# Shaping an antibody against the exodeoxyribonuclease 7 small subunit

The target is the exodeoxyribonuclease 7 small subunit from Eubacteriales: MAAKMTYEQAMARLEEIVTKLDDGSLPLDESIKLFEESTKLASFCNTSLEKAKLKITELSEKQET

The starting antibody Fv, with heavy (HC) and light (LC) chains each numbered sequentially: VH: QVQLQQSGAELARPGASVKLSCKASGYREGLTTVNWVKQRTGQGLEWIGEIVEEFDITYYNEKFKGKATLTADKSSSTAYMQLSSLTSEDSAVYFCTRVNYVPSGGSRTEWYWGQGTLVTVSA VL: QAVVTQESALTTSPGETVTLTCRSSTGAVTRRRYANWVQEKPDHLFTGLIGGTSNRIPGVPARFSGSLIGDKAALTITGAQTEDEAIYFCALLYGQILVFGGGTKLTVL

This is the structural model for those sequences.
């Protein structure tokens, strides 16, 4: 089974997508696909960050005791 | 280490189609994409396109739109490229590469290459 | 459109340091071009060396390094070995399109 995508891998791909969009005169259909992928990656990253915030809160509360 | 096994050589007639495969074996980490590259004798390397297996999104070099169709089966770790309406110009060695994305800090990618598939289109 | 230019051939000797370059027709090569280096040995054996300008791929010998030198991407082999005799391609990213150079034939005598 393939391992799950990590936050850091998603960010690396997002960085590349931004470079592609920023740097080229892309056909509209290719640009739309890049935006679609970026949206899926961004959603994944946001979910990952929310999970990390919860974990940090749990660890901070444990450390106070 | 990722090992890529491409399907065997193809001999086809003009106007036919062929479907090439690229199977990953061994360990595979997280997000990867599959890129396909054409090598004709004396012509160097040409990028054909990319498939993002996670989202089933494909990107094509404009030159190969209508010629190449990229698909993948995540469950078998196999990517496919179909070449349609073959002509002698399609005779080449075709490579798959699996590109692993690693943490940012130089925009690191890791490219792993298959052994190539020879396609010969006989007139 | 964009043309990626490499030296057609270079000759070095075992133990020497050699640098291969990769030039863009559109201007200076920056990290946003994601320079990628791949080695081709006989019978179409391709091995990725460097991804994203300077990242050495796991398993690649430490003598291989990637960098930007002046306006070009560069692959440096520090202490070349006879097994390094091969053809080396660079690839640069232009928008969605990955463009390969013509390759450099490295001879190690």
């Amino acid at each position: 089974m393939a391992a799950k995508m990590t936050y850091e891998q998603a960010m690396a791909r997002l960085e590349e997508i931004v470079t592609k969009l920023d740097d080229g005169s892309l056909p509209l259909d290719e640009s739309i696909k890049l935006f679609e992928e970026s949206t899926k990656l961004a959603s994944f990253c946001n979910t990952s960050l929310e999970k990390a915030k919860l974990k940090i809160t749990e660890l901070s509360e444990k450390q106070e005791t | 280490q990722v090992q890529l096994q491409q399907s065997g050589a193809e001999l086809a007639r003009p106007g036919a189609s062929v479907k090439l495969s690229c199977k990953a074996s061994g360990y595979r980490e997280g997000l990867t994409t599959v890129n396909w590259v054409k090598q004709r004798t004396g012509q160097g390397l040409e990028w054909i396109g990319e498939i993002v297996e996670e989202f089933d999104i494909t990107y094509y070099n404009e030159k190969f739109k209508g010629k190449a169709t990229l698909t993948a089966d995540k469950s078998s770790s196999t990517a496919y490229m179909q070449l349609s309406s073959l002509t002698s110009e399609d005779s080449a060695v075709y490579f798959c590469t699996r590109v692993n994305y690693v943490p940012s800090g130089g925009s690191r990618t890791e490219w792993y290459w298959g052994q190539g598939t020879l396609v010969t289109v006989s007139a | 459109q964009a043309v990626v230019t490499q030296e057609s051939a270079l000759t070095t000797s075992p133990g020497e340091t050699v640098t291969l370059t990769c030039r863009s027709s559109t201007g200076a090569v920056t990290r946003r071009r994601y320079a990628n280096w791949v080695q081709e040995k006989p019978d179409h054996l391709f091995t990725g060396l460097i991804g994203g300008t300077s990242n050495r791929i796991p398993g690649v010998p430490a003598r291989f390094s990637g960098s930007l030198i002046g306006d070009k991407a560069a692959l440096t082999i520090t202490g070349a070995q006879t097994e390094d005799e091969a053809i080396y391609f660079c690839a640069l990213l232009y928008g969605q399109i990955l463009v390969f150079g013509g390759g450099t034939k490295l001879t190690v005598l």

Every structure and binding effect described here is predicted by computer, and none has been measured in a laboratory.

## CDR-L3 and CDR-H3

What does LC L93→D do in CDR-L3? The swap is predicted to be harmful. In the starting design, our first reference, the leucine rests against target K20. Aspartate could in principle pair with that lysine, but the mutant has no reliable modelled pose. Leucine's nonpolar contact with the lysine's carbon chain may matter more than an opposite charge.

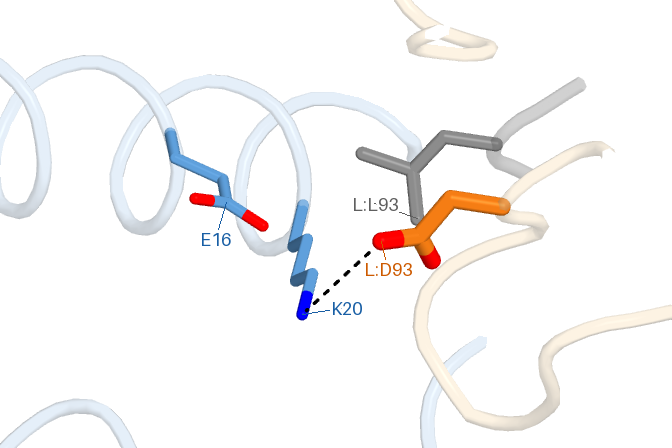
LC L93→D is shown with the old side chain in gray, the new one in orange, and target E16 and K20 in blue. The close-ups each come from a single predicted structure, whose polar contacts are dashed; a bond that most other predictions lack is treated as absent in the text.

How does LC G95→Y fare in the same loop? It is predicted to be harmful, and the reference stands. The glycine only grazes target K20, D23, G24 and L26, and with tyrosine the complex cannot be modelled with confidence. The loop may need glycine's small size or backbone freedom.

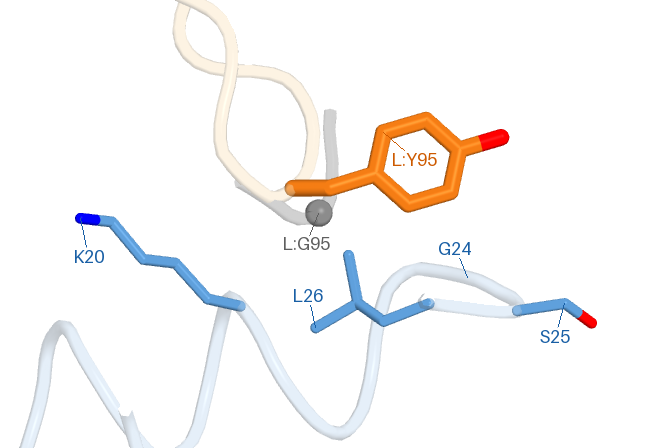
LC G95→Y is shown near target K20, G24, S25 and L26.

What comes of HC Y101→E + LC Q96→E, in CDR-H3 and CDR-L3? The prediction is a very harmful change. The tyrosine lies across target Q9, A12, R13 and E16, hydrogen bonding to R13, E16 and, through its backbone, Q9. The glutamine leans on target K20. No dependable pose emerges for the mutant. Losing the ring and adding negative charge against an acid-rich target are both plausible causes.

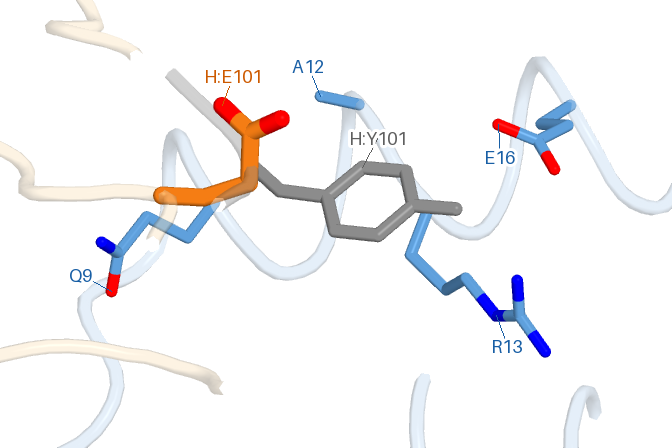
HC Y101→E is shown with target Q9, A12, R13 and E16, with the mutant laid onto the earlier design's pose.

## CDR-H1 and the third loops

What is the effect of HC L31→F + HC P103→S, in CDR-H1 and CDR-H3? The pair is predicted to be helpful and becomes the reference. Like the leucine, phenylalanine sits against target M5, Q9 and R13 and makes a backbone hydrogen bond to Q9. The serine only brushes target E8 and A12, where proline pressed on E8.

Elsewhere, HC R28 gains a backbone-to-backbone hydrogen bond with target A3, HC E29 bonds to target Q9, and LC L93 reaches target E16. A larger ring may fill its site better, or removing proline may relax CDR-H3, but neither swap can be credited alone.

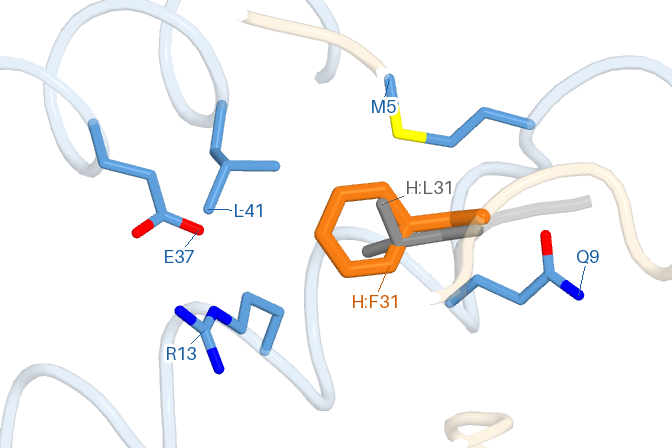
HC L31→F is shown among target M5, Q9, R13, E37 and L41.

What about LC Q96→N in CDR-L3? This swap is predicted to be helpful and is carried forward. In the current reference, the glutamine touches target E30 and hydrogen bonds to it. Asparagine keeps the bond and settles against target L26. HC Y60 also gains a backbone hydrogen bond to target E30, although HC E62 moves near the like-charged target D29. The shorter neutral amide seems to allow a closer fit.

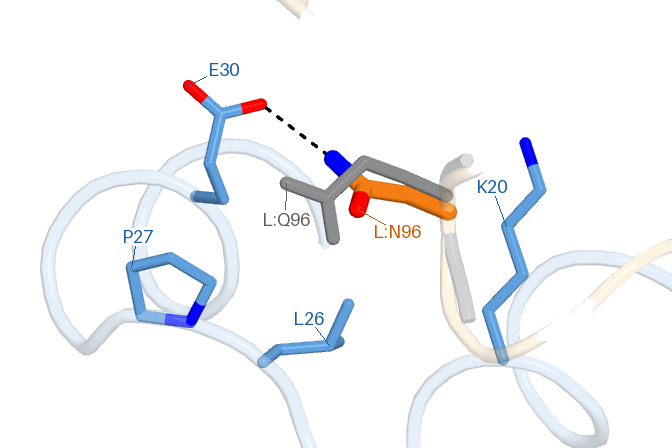
LC Q96→N is shown with target K20, L26, P27 and E30.

Where does HC S104→T, in CDR-H3, leave the design? The swap is predicted to be harmless, with no real gain, so serine stays. Neither residue keeps a lasting contact with the target, which may be why an extra methyl group matters little. HC R28 picks up contacts with target M1 and A2, to no evident benefit.

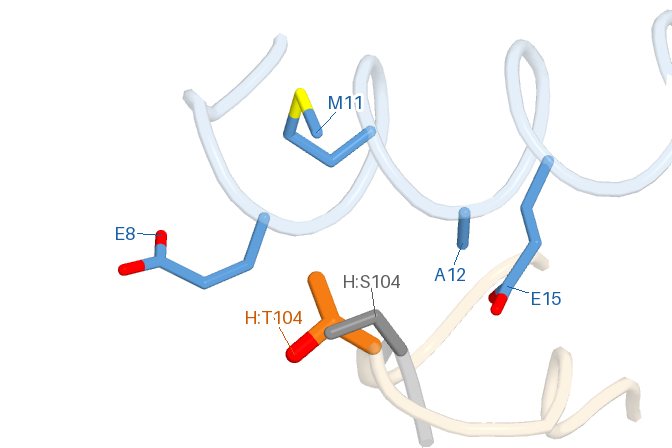
HC S104→T is shown near target E8, M11, A12 and E15.

## CDR-H2 and the surrounding loops

How does the design respond to HC E29→I + HC V52→R, in CDR-H1 and CDR-H2? This mutant is predicted to be very harmful. In the reference, the glutamate hydrogen bonds to target Q9 and the valine sits against target E37. The mutant's placement is too uncertain to show new contacts. Isoleucine cannot make that side-chain bond, and arginine may be too long for the valine's space or be repelled by target R13. Either swap could be responsible.

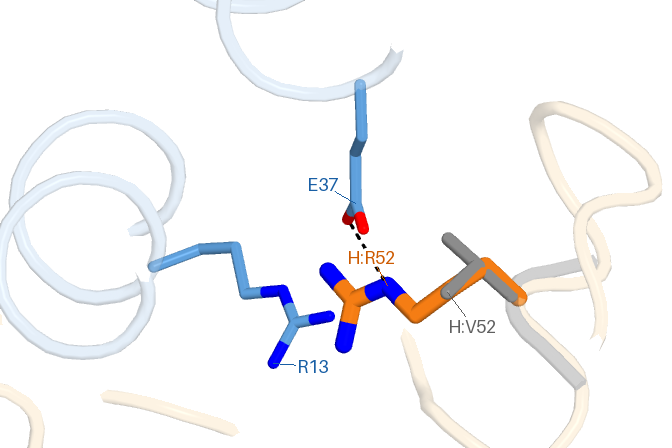
HC V52→R is shown beside target R13 and E37.

What follows from HC E53→P + HC S107→Y, in CDR-H2 and CDR-H3? Together they are predicted to be helpful, giving a new reference. HC position 53 has no persistent target contact before or after. At HC position 107, serine skims target E15, whereas tyrosine lies against it and adds a backbone hydrogen bond.

HC G105 also bonds to target E15 through its backbone, and HC S104 meets target M11, while HC E62 nears another acid, target E30. The ring may seat CDR-H3 on the helix, while proline may stiffen CDR-H2 and removes a negative charge. Their separate shares are unknown.

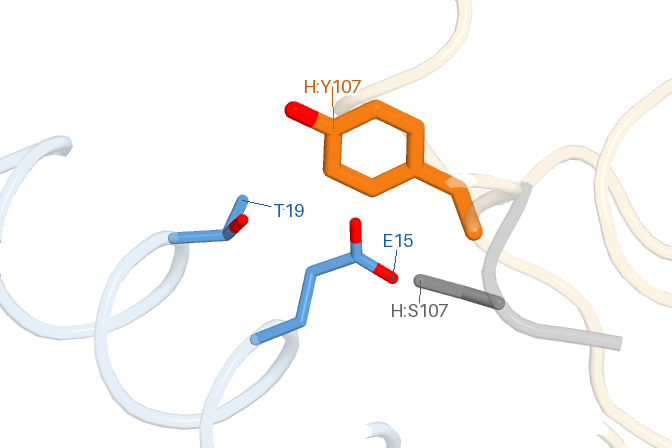
HC S107→Y is shown with target E15 and T19.

What happens with LC R32→Y + LC G95→L, in CDR-L1 and CDR-L3? The combination is predicted to be very harmful. Tyrosine keeps the arginine's contact with target T19 but cannot form its salt bridge to target D22. Leucine touches target D23 but loses the backbone hydrogen bond that glycine makes to it in this reference.

The salt bridge from HC E50 to target K20 also goes, as do the contacts of HC I57 with target K33 and HC Y60 with target E30. The lost positive charge and bulk in place of glycine may both contribute.

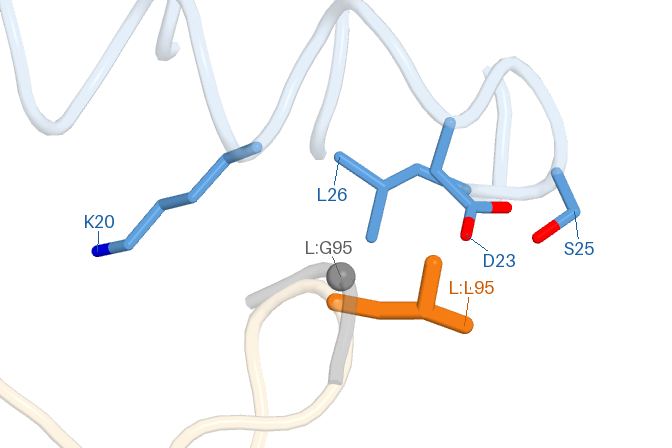
LC G95→L is shown with target K20, D23, S25 and L26.

What is the result of HC F55→L + HC Y101→D, in CDR-H2 and CDR-H3? A very harmful effect is predicted. The phenylalanine covers target E37, K40 and L41, while the tyrosine spans target A12, R13 and E16 and hydrogen bonds to the latter two. Without these rings, no convincing complex is found. Both mutants with an acid at HC position 101 fare badly, perhaps through repulsion from target E16, though each carries a second swap.

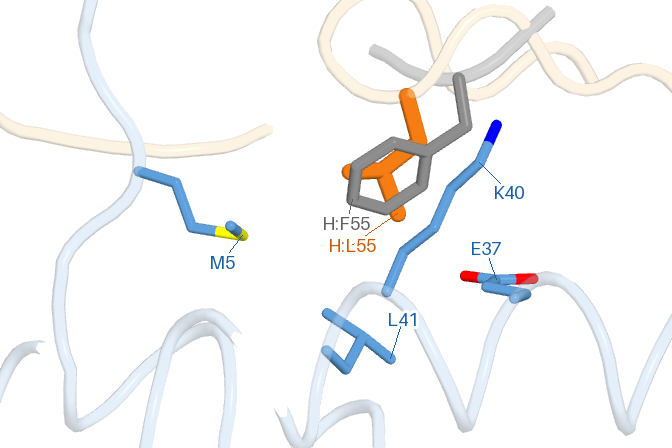
HC F55→L is shown with target M5, E37, K40 and L41.

## Along CDR-H1 and CDR-H2

What does HC R28→I do in CDR-H1? It is predicted to be harmless but no better, and is not kept. The arginine's backbone hydrogen bonds to the backbone of target A3, whereas isoleucine makes only glancing contact there. This link to the target's probably mobile N-terminus appears dispensable.

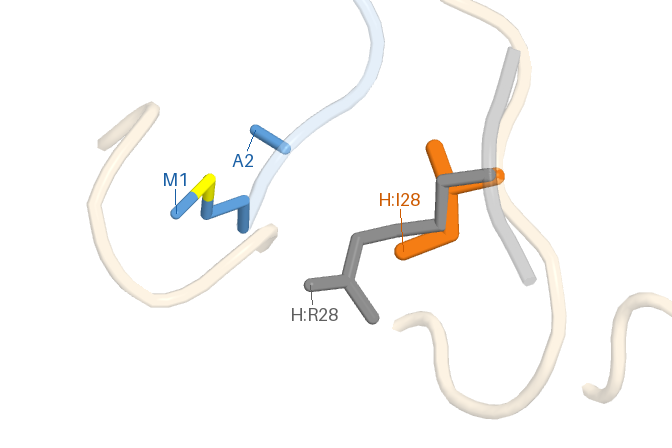
HC R28→I is shown near target M1 and A2.

And HC F31→Y, in the same loop? The prediction is again a harmless, neutral swap, so phenylalanine remains. Tyrosine preserves the contacts with target M5, Q9 and R13, including the backbone bond to Q9. It also reaches target L41 and hydrogen bonds to target E37. The cost of drawing a hydroxyl out of water may cancel what these additions earn.

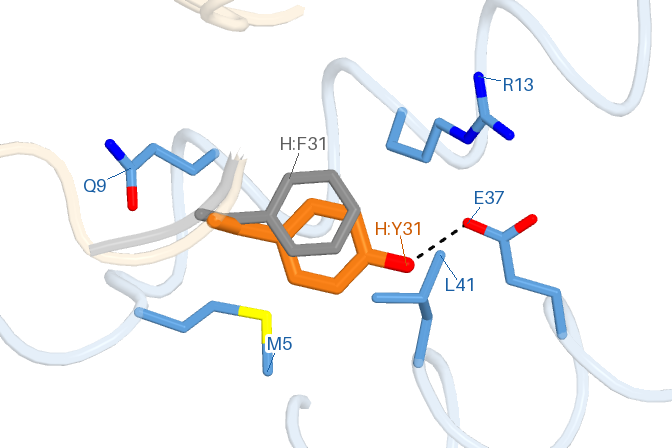
HC F31→Y is shown among target M5, Q9, R13, E37 and L41.

How does HC T58→A + HC G105→S fare, in CDR-H2 and CDR-H3? The pair is predicted to be harmless, leaving the reference in place. Alanine keeps the threonine's hydrogen bond to target K33, which uses the binder's backbone. Serine loses the glycine's backbone bond to target E15. HC Y107 loses its bond to E15 too, and HC S104 leaves target M11. These contacts therefore seem less important than their arrival in a helpful mutant suggests.

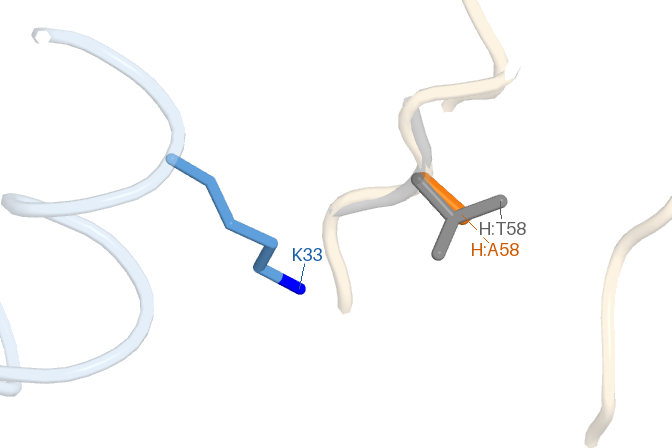
HC T58→A is shown beside target K33.

What comes of HC T33→N + LC Y94→F, in CDR-H1 and CDR-L3? This mutant is predicted to be harmful. The threonine just brushes target R13, and asparagine brushes R13 and E37. Both rings at LC position 94 merely graze target D23. These faint contacts do not explain the result. Hydrogen bonds from HC E29 to target Q9 and HC Y107 to target E15 disappear, so an indirect shift of the loops is possible.

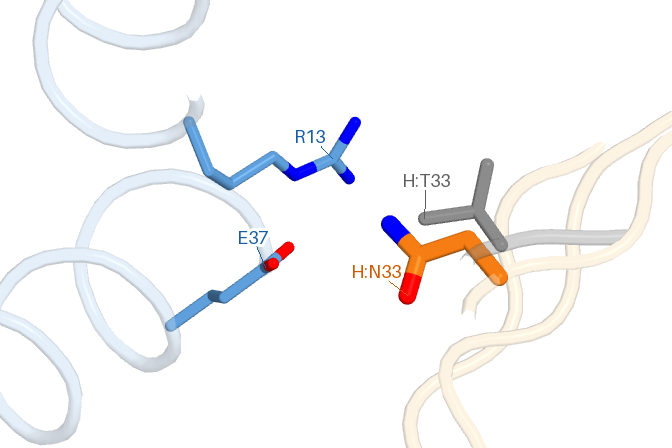
HC T33→N is shown with target R13 and E37.

## Around target L41, D22 and K20

What is the effect of HC F55→Q + LC R32→M, in CDR-H2 and CDR-L1? The swaps together are predicted to be very harmful. Glutamine still meets target E37 and K40 but loses the phenylalanine's hydrophobic contact with L41. Methionine touches target T19 and D23 but gives up the arginine's salt bridge to D22. HC I57 also parts from target E36, and HC Y107 loses its bond to target E15. Each new side chain stays near the target but lacks the chemistry that probably suited its site.

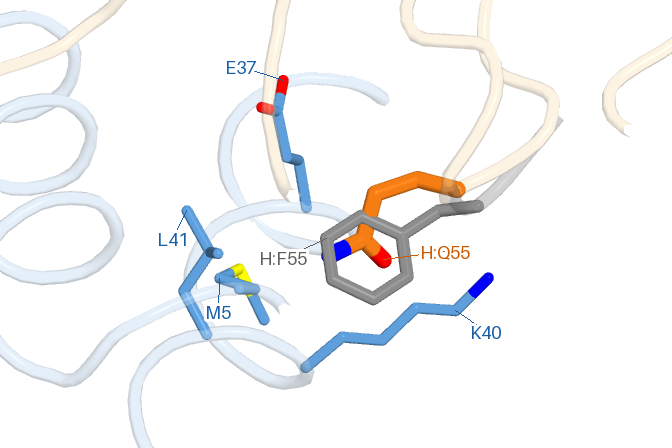
HC F55→Q is shown with target M5, E37, K40 and L41.

How does LC L93→Y fare in CDR-L3? It is predicted to be harmful and is dropped. Tyrosine rests on target K20 as leucine does, but HC E50 loses its salt bridge to that lysine and HC I57 leaves target K33. New contacts, HC E54 with target M5 and LC N96 with target L34, do not compensate. With aspartate also harmful here, the site seems to prefer a medium-sized nonpolar side chain.

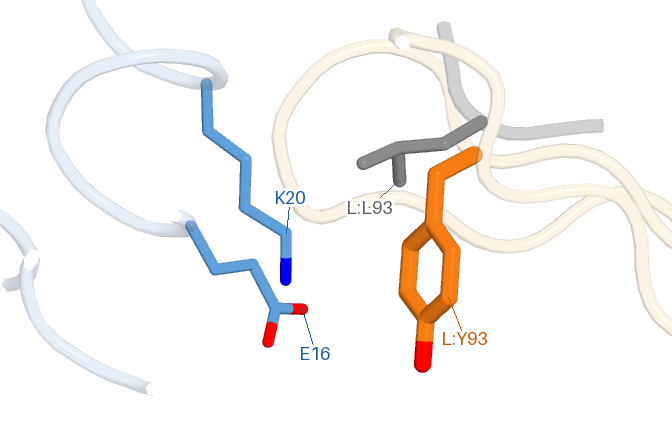
LC L93→Y is shown with target E16 and K20.

## What this target wants

The best design overall carries HC L31→F + HC E53→P + HC P103→S + HC S107→Y + LC Q96→N. It is predicted to bind far better than the start, with a confidently modelled interface.

Its sequence is: VH: QVQLQQSGAELARPGASVKLSCKASGYREGFTTVNWVKQRTGQGLEWIGEIVPEFDITYYNEKFKGKATLTADKSSSTAYMQLSSLTSEDSAVYFCTRVNYVSSGGYRTEWYWGQGTLVTVSA VL: QAVVTQESALTTSPGETVTLTCRSSTGAVTRRRYANWVQEKPDHLFTGLIGGTSNRIPGVPARFSGSLIGDKAALTITGAQTEDEAIYFCALLYGNILVFGGGTKLTVL

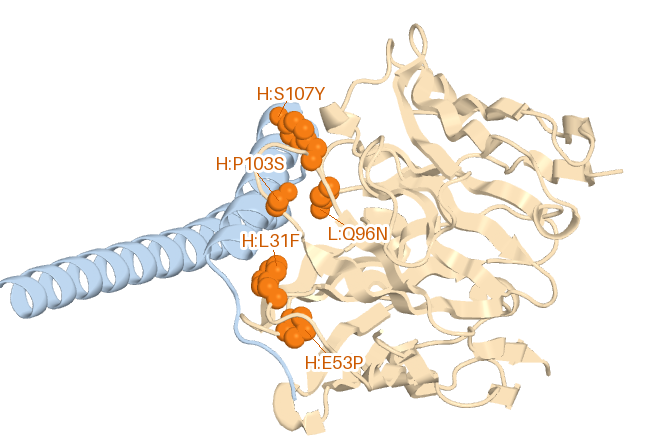
The final complex is shown with the target in pale blue, the binder in pale orange and the side chains that differ from the start as orange spheres.

The predictions favor aromatic rings laid across the target's helices: phenylalanine or tyrosine at HC 31 by target M5, Q9 and R13, HC F55 over target L41, HC Y101 across target A12, R13 and E16, and HC Y107 on target E15. Support for the last three comes only from paired swaps. HC I57 and HC Y59, never swapped, add contacts around target K33 and E37.

They also favor keeping matched charges: LC R32 with target D22, and the unvaried LC R33 with target D23, HC E50 with target R13 and K20, and HC K65 with target D29 and E30. CDR-L3 does best with compact, uncharged residues: leucine at LC 93, glycine at LC 95 and asparagine at LC 96. HC positions 28, 58, 104 and 105 tolerate the swaps tried.

The predictions argue against an acid or a large ring at LC 93 and against bulk at LC 95. Less certainly, they discourage acids at HC 101 and LC 96, arginine at HC 52, and removing the ring of HC F55 or the charge of LC R32.